# Designing an antibody Fv against an EthD domain-containing protein

Target, an EthD domain-containing protein or one domain of it: MIKFAYMINRIDGISYDEFVDYHRQRHAPLFTSIPEARQYVRKYAVSHPVPAPGYPVPAFDGMTEIWFDSWEDINNFFSSANYKELVQPDERTFVDHDSVAVMVTEEKVIIS

Starting Fv: VH: QVQLVQSGAEVKKPGASVKVSCKASGYNILFLMISWVRQAPGQGLEWMGVIYVMGDTKYAQKLQGRVTMTTDTSTSTAYMELRSLRSDDTAVYYCARLENYYFDVWGQGTTVTVSS VL: DIQMTQSPSSLSASVGDRVTITCRASEDVSNKFSWYQQKPGKAPKLLIYAVSNLHTGVPSRFSGSGSGTDFTLTISSLQPEDFATYYCQQNRRLTTFGQGTKLEIK

Backbone model:
Amino acid sequence: MIKFAYMINRIDGISYDEFVDYHRQRHAPLFTSIPEARQYVRKYAVSHPVPAPGYPVPAFDGMTEIWFDSWEDINNFFSSANYKELVQPDERTFVDHDSVAVMVTEEKVIIS
Amino acid sequence: QVQLVQSGAEVKKPGASVKVSCKASGYNILFLMISWVRQAPGQGLEWMGVIYVMGDTKYAQKLQGRVTMTTDTSTSTAYMELRSLRSDDTAVYYCARLENYYFDVWGQGTTVTVSS
Amino acid sequence: DIQMTQSPSSLSASVGDRVTITCRASEDVSNKFSWYQQKPGKAPKLLIYAVSNLHTGVPSRFSGSGSGTDFTLTISSLQPEDFATYYCQQNRRLTTFGQGTKLEIK
């Protein structure tokens, strides 16, 4: 199992709180509603910075983590019709694509 | 280290199409967002568009309808196809990695000559 | 589109000279502004990102400054390898480059 990690910033013209609300209340339900999410996605989580006094200002406004069985499943999901027609256009409404960062990782749980 | 290696020079006639490749070497774990930039002889740099990791694209308005940018993640290769070529499309075509608003890695360039 | 205008379009200078190249954006580009160097027959190279940060390996004689719409590249003491064409670039809205400034040996 591999994880697609997607670090994002909001578009100009919306507040952090508006971004978090849209991500959690609008985009995430849309993401999970398409048939291809049931077919390929094993786990899906969205994360947003919380206040951390004494630490650097976060470089990103949010993180999306999506678990898949394989690289092939990542490609099939993101090339699928419903992702491209429904999910990807919705991303443009709140995500600044020019500043995104991406990793694909193997996760090892060290403390249980 | 990311390196971008482009396909070789091409000579085309007006009305034809060209497809330039840009391969990321090393099979590394970096996901690339690739922009294409061209430079006509003796001229400055002209941005053509960008393809993001998940396949979304933005194109320069003057090229809308004539350009298609794609990737093949299995080969770590990006492609730029320019259709309906004209003599003023003669240029060196560069691919470059988009990293947080700037282009930190560039391909070596591909010369495309459009002549009758 | 955001237009980027460089000044001068070309200049001649001698080794050891201080050189200043300016770039003006038609709209505020915040800190989404970079400088590139290009030598004949070669791809551009990133010099300065986010207005004033030197890219890895760039000599300290290069510096960038400015904000909003007005930006400056300074070379404090020209070296023989600095004779090239310089481009500014914004990425606040899409991407546009300046027209270039050709720096020639006098």

The site has a hydrophobic region built from target Phe4, Tyr6, Val102, Met103 and Val104 on strands and Trp71, Ile74 and Phe78 in helical structure. Polar target residues include helical Asn75, Gln88 and Arg92, an acidic loop running from Asp96 to Val100, and Asp12 in another loop. The starting Fv engages the site mostly through its heavy-chain CDRs.

All structures and binding outcomes here are computed from models of the interface, and none is measured. Residues are numbered sequentially along each chain, not by an antibody numbering scheme.

## 1. Heavy-chain 56 and light-chain 91

Q: What follows from mutating heavy-chain aspartate 56 to glutamate and light-chain asparagine 91 to glycine?

A: The mutant is a far poorer predicted binder than the starting design. In CDR-H2, Asp56 packs against target Gln88 and forms a salt bridge with Arg92, while Asn91 in CDR-L3 only grazes target Asp98. Glutamate keeps the charge but reaches farther, and glycine may loosen its loop. The mutant cannot be placed reliably on the target, and either mutation could be responsible.

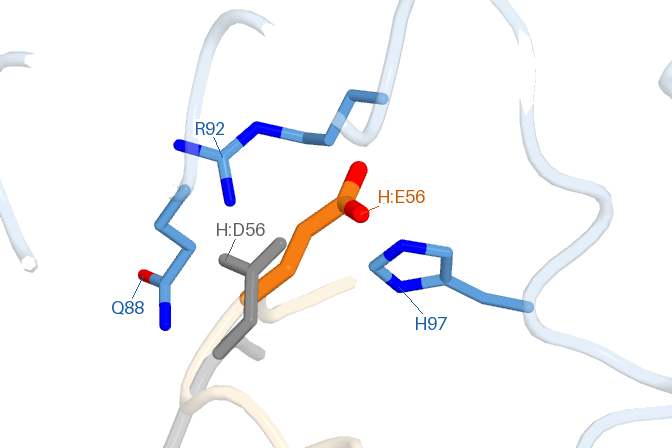
Heavy-chain aspartate 56 to glutamate near target Gln88, Arg92 and His97, with the old side chain gray, the new one orange and the target's residues blue. In every panel, a dashed line is a polar contact in that particular model; a bond that most other predictions lack is treated as absent in the text.

## 2. Heavy-chain 56 and 98

Q: How does heavy-chain aspartate 56 to serine fare alongside leucine 98 to valine?

A: Predicted affinity is much lower, and the starting design remains the running best. Serine has no charge to pair with target Arg92, and valine is shorter than the CDR-H3 leucine that rests against target Asp98. Both losses could matter, but the model finds no dependable pose in which to check them.

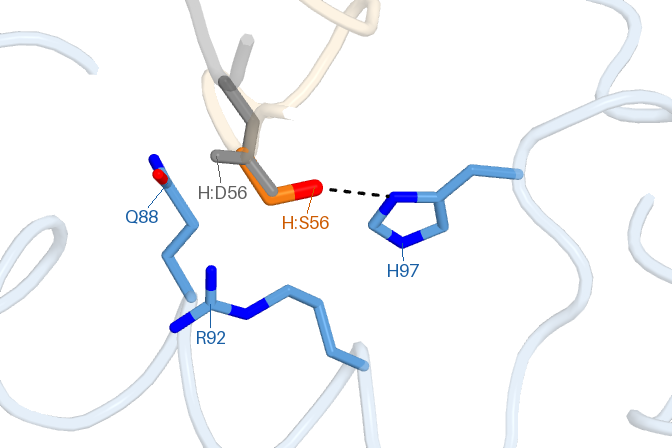
Heavy-chain aspartate 56 to serine, with target Gln88, Arg92 and His97.

## 3. Heavy-chain 52 and 98

Q: What about heavy-chain tyrosine 52 to histidine with leucine 98 to arginine?

A: The pair is predicted to be strongly deleterious and is dropped. Tyr52 in CDR-H2 lies against target His97 and Asp98 and hydrogen-bonds to the latter. The shorter histidine may fail to span that distance. Arginine could in principle complement Asp98, but with no trustworthy pose its own effect is unknown.

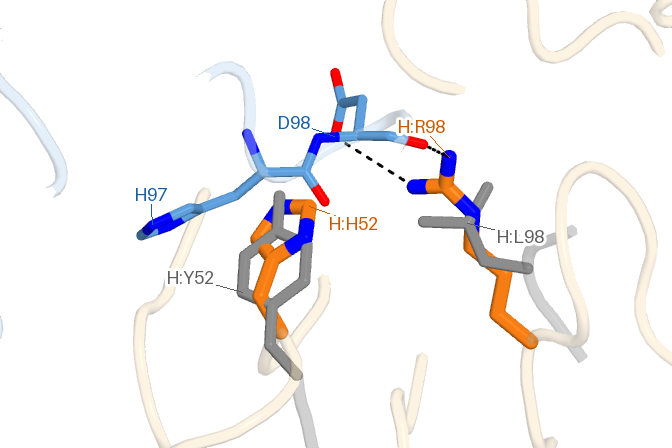
Heavy-chain tyrosine 52 to histidine and leucine 98 to arginine, with target His97 and Asp98.

## 4. Heavy-chain 98

Q: What does heavy-chain leucine 98 to lysine do?

A: The modelled interface improves greatly, and this mutant becomes the running best. Leucine offers only a nonpolar surface to target Asp98. Lysine keeps that packing and adds a salt bridge, the likely source of the gain. Light-chain Asn91 also picks up a hydrogen bond to Asp98.

The gain comes despite some losses. Heavy-chain Met33 leaves target Val100, and hydrogen bonds disappear between heavy-chain Thr73 and target Asn75 and between heavy-chain Tyr101 and target Ser99.

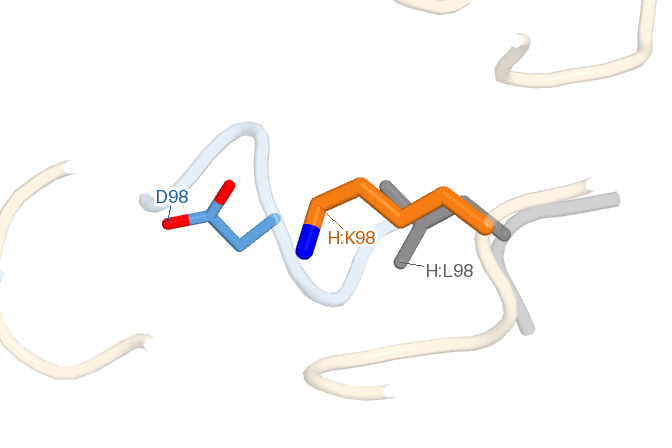
Heavy-chain leucine 98 to lysine, with target Asp98.

## 5. Heavy-chain 31 and 56

Q: With Lys98 in place, what comes of heavy-chain phenylalanine 31 to aspartate and aspartate 56 to glutamate?

A: Predicted affinity falls far below that of the running best, and the pose becomes uncertain. Phe31 in CDR-H1 sits against target Phe4, Trp71, Val102 and Val104, nonpolar surroundings in which a carboxylate would be costly to bury. Glu56 may also disturb the pairing with target Arg92, so the blame cannot be assigned.

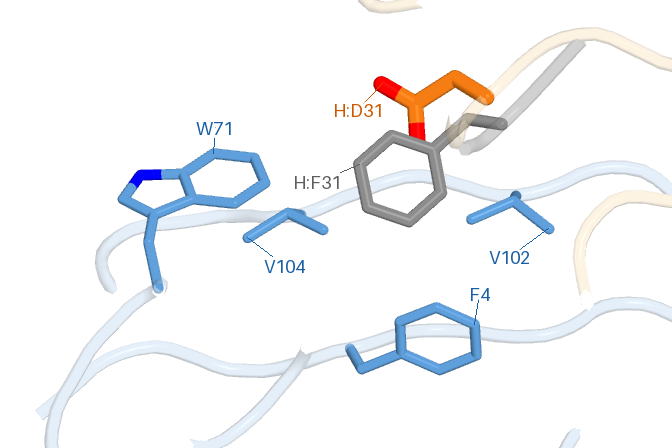
Heavy-chain phenylalanine 31 to aspartate, laid onto the earlier design's pose, with target Phe4, Trp71, Val102 and Val104.

## 6. Heavy-chain 101

Q: What is the effect of heavy-chain tyrosine 101 to alanine?

A: This is a poorer predicted binder, so the tyrosine stays. From CDR-H3, Tyr101 hydrogen-bonds to target Asp96 and packs against Asp98 and Ser99, whereas alanine makes no lasting contact. Heavy-chain Lys98 also stops packing against target Asp98, which suggests that the ring helps seat its neighbour. A new contact between heavy-chain Leu30 and target Trp71 does not make up the difference.

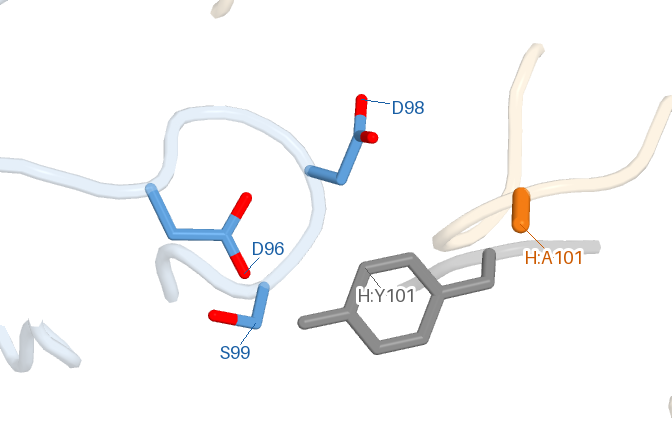
Heavy-chain tyrosine 101 to alanine, with target Asp96, Asp98 and Ser99.

## 7. Heavy-chain 54 and 101

Q: How do heavy-chain methionine 54 to alanine and tyrosine 101 to arginine work together?

A: The modelled interface deteriorates, and neither mutation is kept. Met54 in CDR-H2 reaches target Phe4, Tyr6 and Phe78. Alanine keeps Phe78 and the backbone hydrogen bond to Gln88 and touches Tyr83, but loses Phe4 and Tyr6.

Arg101 forms salt bridges with target Asp96 and Asp98 but gives up Ser99. Elsewhere, heavy-chain Leu30 meets target Phe78, and light-chain Asn91 loses its hydrogen bond. Lost aromatic packing may outweigh the new charge pairs, although the mutations are not separated.

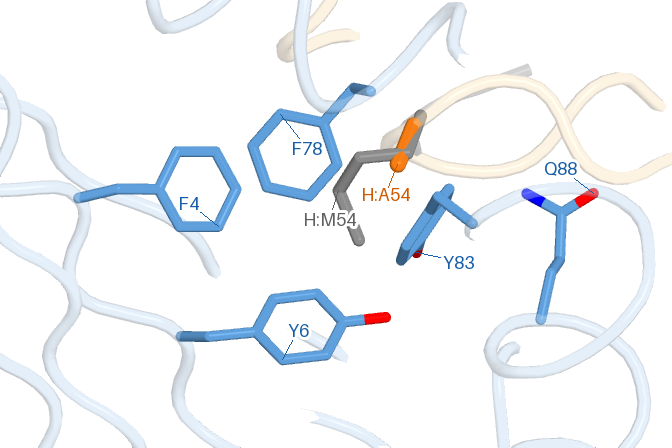
Heavy-chain methionine 54 to alanine, with target Phe4, Tyr6, Phe78, Tyr83 and Gln88.

## 8. Heavy-chain 52 and 53

Q: What happens with heavy-chain tyrosine 52 to arginine and valine 53 to tryptophan?

A: The combination is predicted to be highly deleterious, leaving the running best unchanged. Val53 fits against target Val100 and Val102, where tryptophan may be too bulky. Arginine also removes the ring that lies against target His97 and Asp98. No reliable pose emerges, so both explanations are tentative.

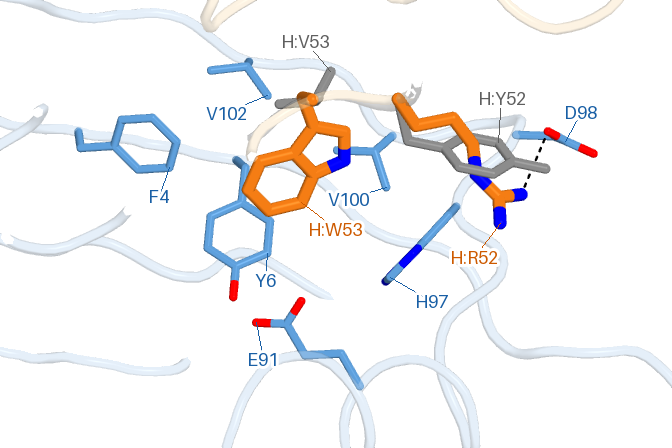
Heavy-chain tyrosine 52 to arginine and valine 53 to tryptophan, with target residues including His97, Asp98, Val100 and Val102.

## 9. Heavy-chain 54 and 103

Q: Where do heavy-chain methionine 54 to leucine and phenylalanine 103 to methionine lead?

A: Predicted affinity is higher, and both mutations enter the running best. Leu54 retains methionine's packing against target Phe4, Tyr6 and Phe78 and its backbone hydrogen bond to Gln88. Position 103 in CDR-H3 has no persistent target contact before or after, and light-chain Asn91 loses its bond to target Asp98. The contacts do not explain the gain, and this mutant alone cannot show which mutation provides it.

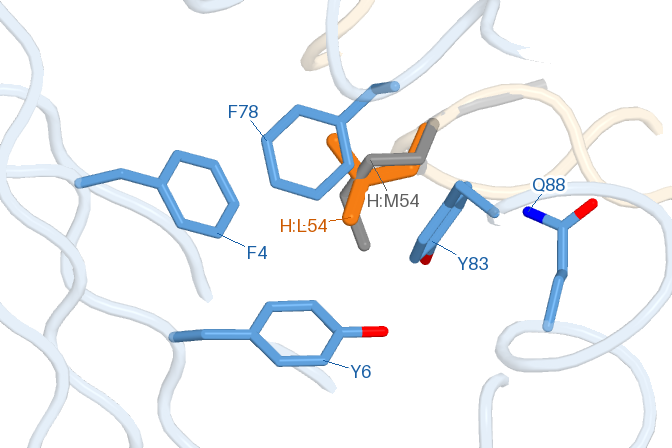
Heavy-chain methionine 54 to leucine, with target Phe4, Tyr6, Phe78, Tyr83 and Gln88.

## 10. Heavy-chain 30

Q: How does the design respond to heavy-chain leucine 30 to phenylalanine?

A: The mutation is predicted to be beneficial and is carried forward. Leu30 in CDR-H1 only brushes target Ile74 and Asn75, whereas phenylalanine packs against Phe4, Trp71 and Ile74. Its broad ring probably covers this hydrophobic patch more fully. Neighbouring heavy-chain Phe31 gives up its contact with Phe4, and light-chain Arg92 adds packing against target Asp12.

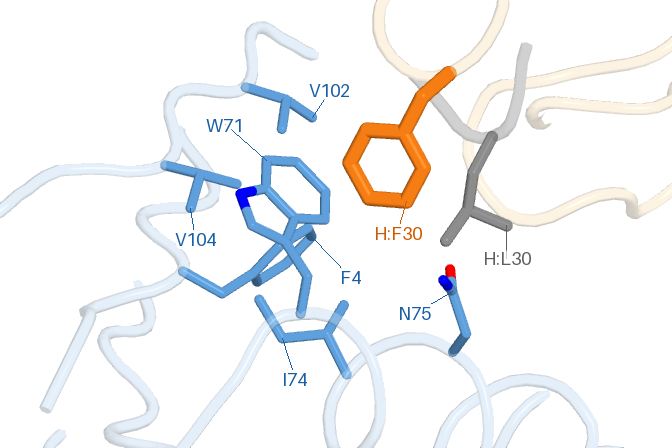
Heavy-chain leucine 30 to phenylalanine, with target residues including Phe4, Trp71, Ile74 and Asn75.

## 11. Heavy-chain 30 and 31

Q: What results from heavy-chain phenylalanine 30 to arginine with phenylalanine 31 to valine?

A: The modelled interface deteriorates sharply, so both rings stay. Arg30 still lies against target Phe4 and Trp71 but loses Ile74 and brings a charge to a nonpolar patch. Val31 keeps only target Val102, losing Trp71, Met103 and Val104. Light-chain Arg92 also stops packing against target Asp12. New contacts from heavy-chain Asn28, Asp56 and Thr73 apparently cannot replace the aromatic pair.

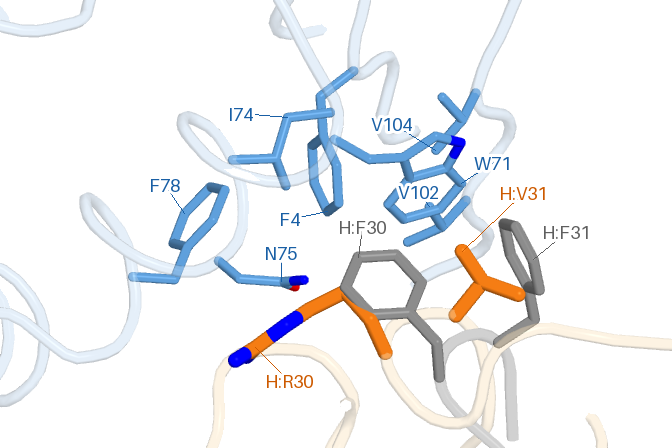
Heavy-chain phenylalanine 30 to arginine and phenylalanine 31 to valine, with target residues including Phe4, Trp71, Ile74, Val102 and Val104.

## 12. Heavy-chain 52 and 53

Q: What do heavy-chain tyrosine 52 to asparagine and valine 53 to isoleucine produce?

A: They give a much poorer predicted binder, which is set aside. Asn52 still touches target His97 and hydrogen-bonds to Asp98, but no longer packs against Asp98. Ile53 keeps target Val100 and trades Val102 for Tyr6.

The Fv shifts on the target, and heavy-chain Phe30 loses Phe4, Trp71 and Ile74. Heavy-chain Tyr27, Phe31 and Met33 find new contacts, but the displacement of Phe30 plausibly costs more.

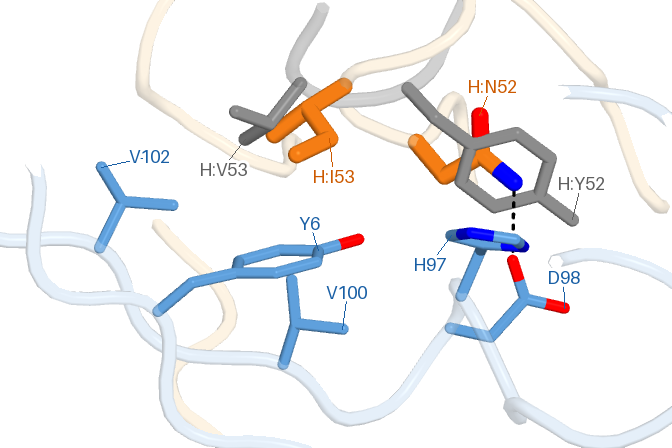
Heavy-chain tyrosine 52 to asparagine and valine 53 to isoleucine, with target Tyr6, His97, Asp98, Val100 and Val102.

## 13. Heavy-chain 30

Q: How does heavy-chain phenylalanine 30 to lysine compare with the running best?

A: Predicted affinity is far lower, and Phe30 is retained. Lysine hydrogen-bonds to target Asn75 but abandons Phe4, Trp71 and Ile74, while heavy-chain Leu54 loses target Tyr6. An exposed polar contact seems a poor exchange for burying a ring in this patch.

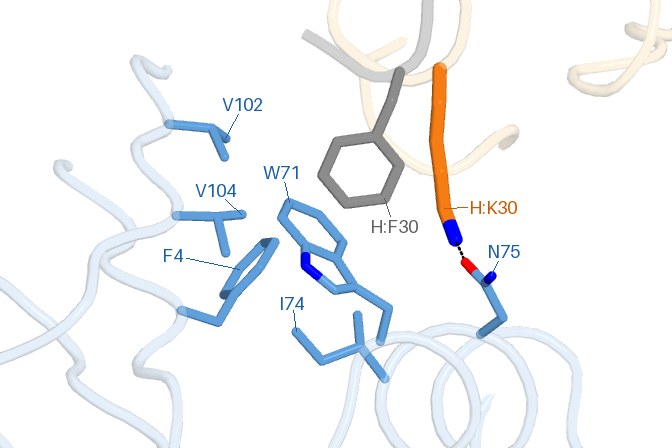
Heavy-chain phenylalanine 30 to lysine, with target residues including Phe4, Trp71, Ile74 and Asn75.

## 14. Heavy-chain 54

Q: What does returning heavy-chain leucine 54 to methionine do?

A: The reversal is predicted to be deleterious, so Leu54 stays. Both residues pack against target Phe4, Tyr6 and Phe78 and keep the backbone bond to Gln88, so the contacts offer no explanation. Leucine's branched, less flexible side chain may simply fit better. This comparison isolates a preference for leucine and suggests that it contributed to the gain in mutant 9.

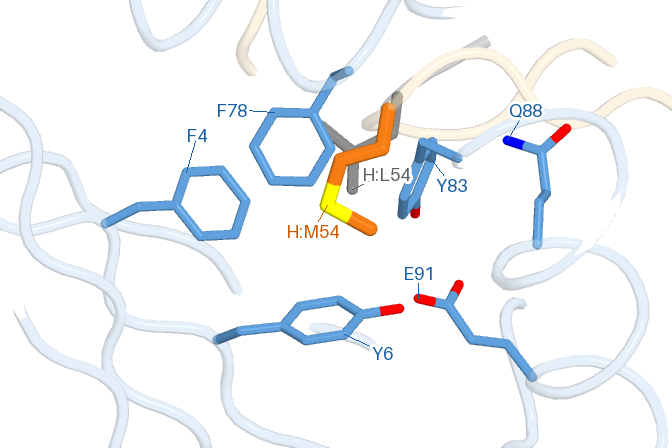
Heavy-chain leucine 54 to methionine, with target residues including Phe4, Tyr6, Phe78 and Gln88.

## 15. Heavy-chain 52

Q: What is the outcome of heavy-chain tyrosine 52 to asparagine by itself?

A: The mutant is a far poorer predicted binder, has no dependable pose and is not kept. Asparagine can form hydrogen bonds but lacks the ring that lies against target His97 and Asp98. Together with mutant 12, where the hydrogen bond survives, this suggests that tyrosine's size and packing help position the Fv.

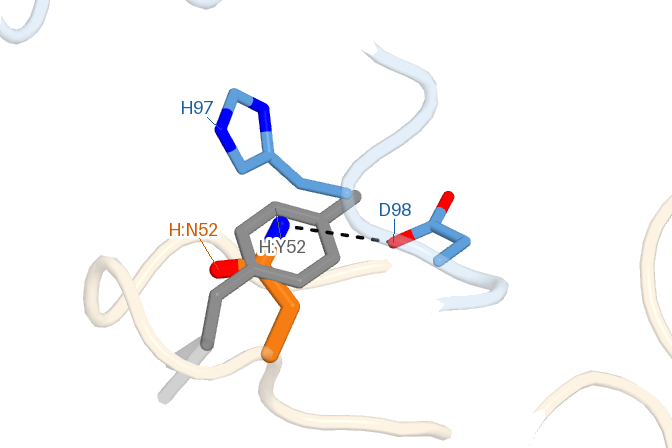
Heavy-chain tyrosine 52 to asparagine, with target His97 and Asp98.

## The overall best

Mutant 10 is the overall best, with a confidently modelled interface and far higher predicted affinity than the start. Its mutations are all in the heavy chain: leucine 30 to phenylalanine, methionine 54 to leucine, leucine 98 to lysine and phenylalanine 103 to methionine.

Final Fv: VH: QVQLVQSGAEVKKPGASVKVSCKASGYNIFFLMISWVRQAPGQGLEWMGVIYVLGDTKYAQKLQGRVTMTTDTSTSTAYMELRSLRSDDTAVYYCARKENYYMDVWGQGTTVTVSS VL: DIQMTQSPSSLSASVGDRVTITCRASEDVSNKFSWYQQKPGKAPKLLIYAVSNLHTGVPSRFSGSGSGTDFTLTISSLQPEDFATYYCQQNRRLTTFGQGTKLEIK

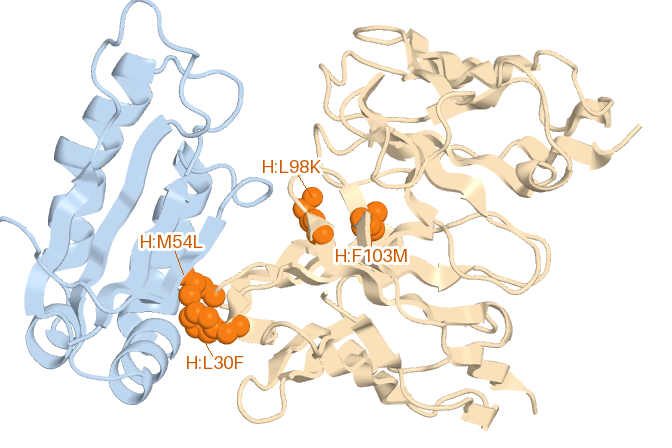
The whole final complex, with the target pale blue, the binder pale orange and the side chains that differ from the start as orange spheres.

## What this target wants from a binder

On the hydrophobic region, the predictions favor large nonpolar side chains. Heavy-chain Phe30 covers target Phe4, Trp71 and Ile74, and Phe31 covers Trp71 and Val102 to Val104. Heavy-chain Leu54 is preferred to methionine against target Phe4, Tyr6 and Phe78, with the compact Val53 beside it on target Val100 and Val102.

At the acidic loop, they favor heavy-chain Lys98 paired with target Asp98, supported by tyrosines at heavy-chain 52 and 101 that both pack and hydrogen-bond. The best design also keeps salt bridges from heavy-chain Asp56 to target Arg92 and from light-chain Lys32 and Arg92 to target Asp12. The value of heavy-chain Met103 is unresolved.

The predictions argue against a charge at heavy-chain 30 and against shrinking either tyrosine. Replacing heavy-chain Phe31, Val53 or Asp56 also looks risky, although each is changed only alongside another mutation. A new salt bridge appears most useful when it preserves the packing already there.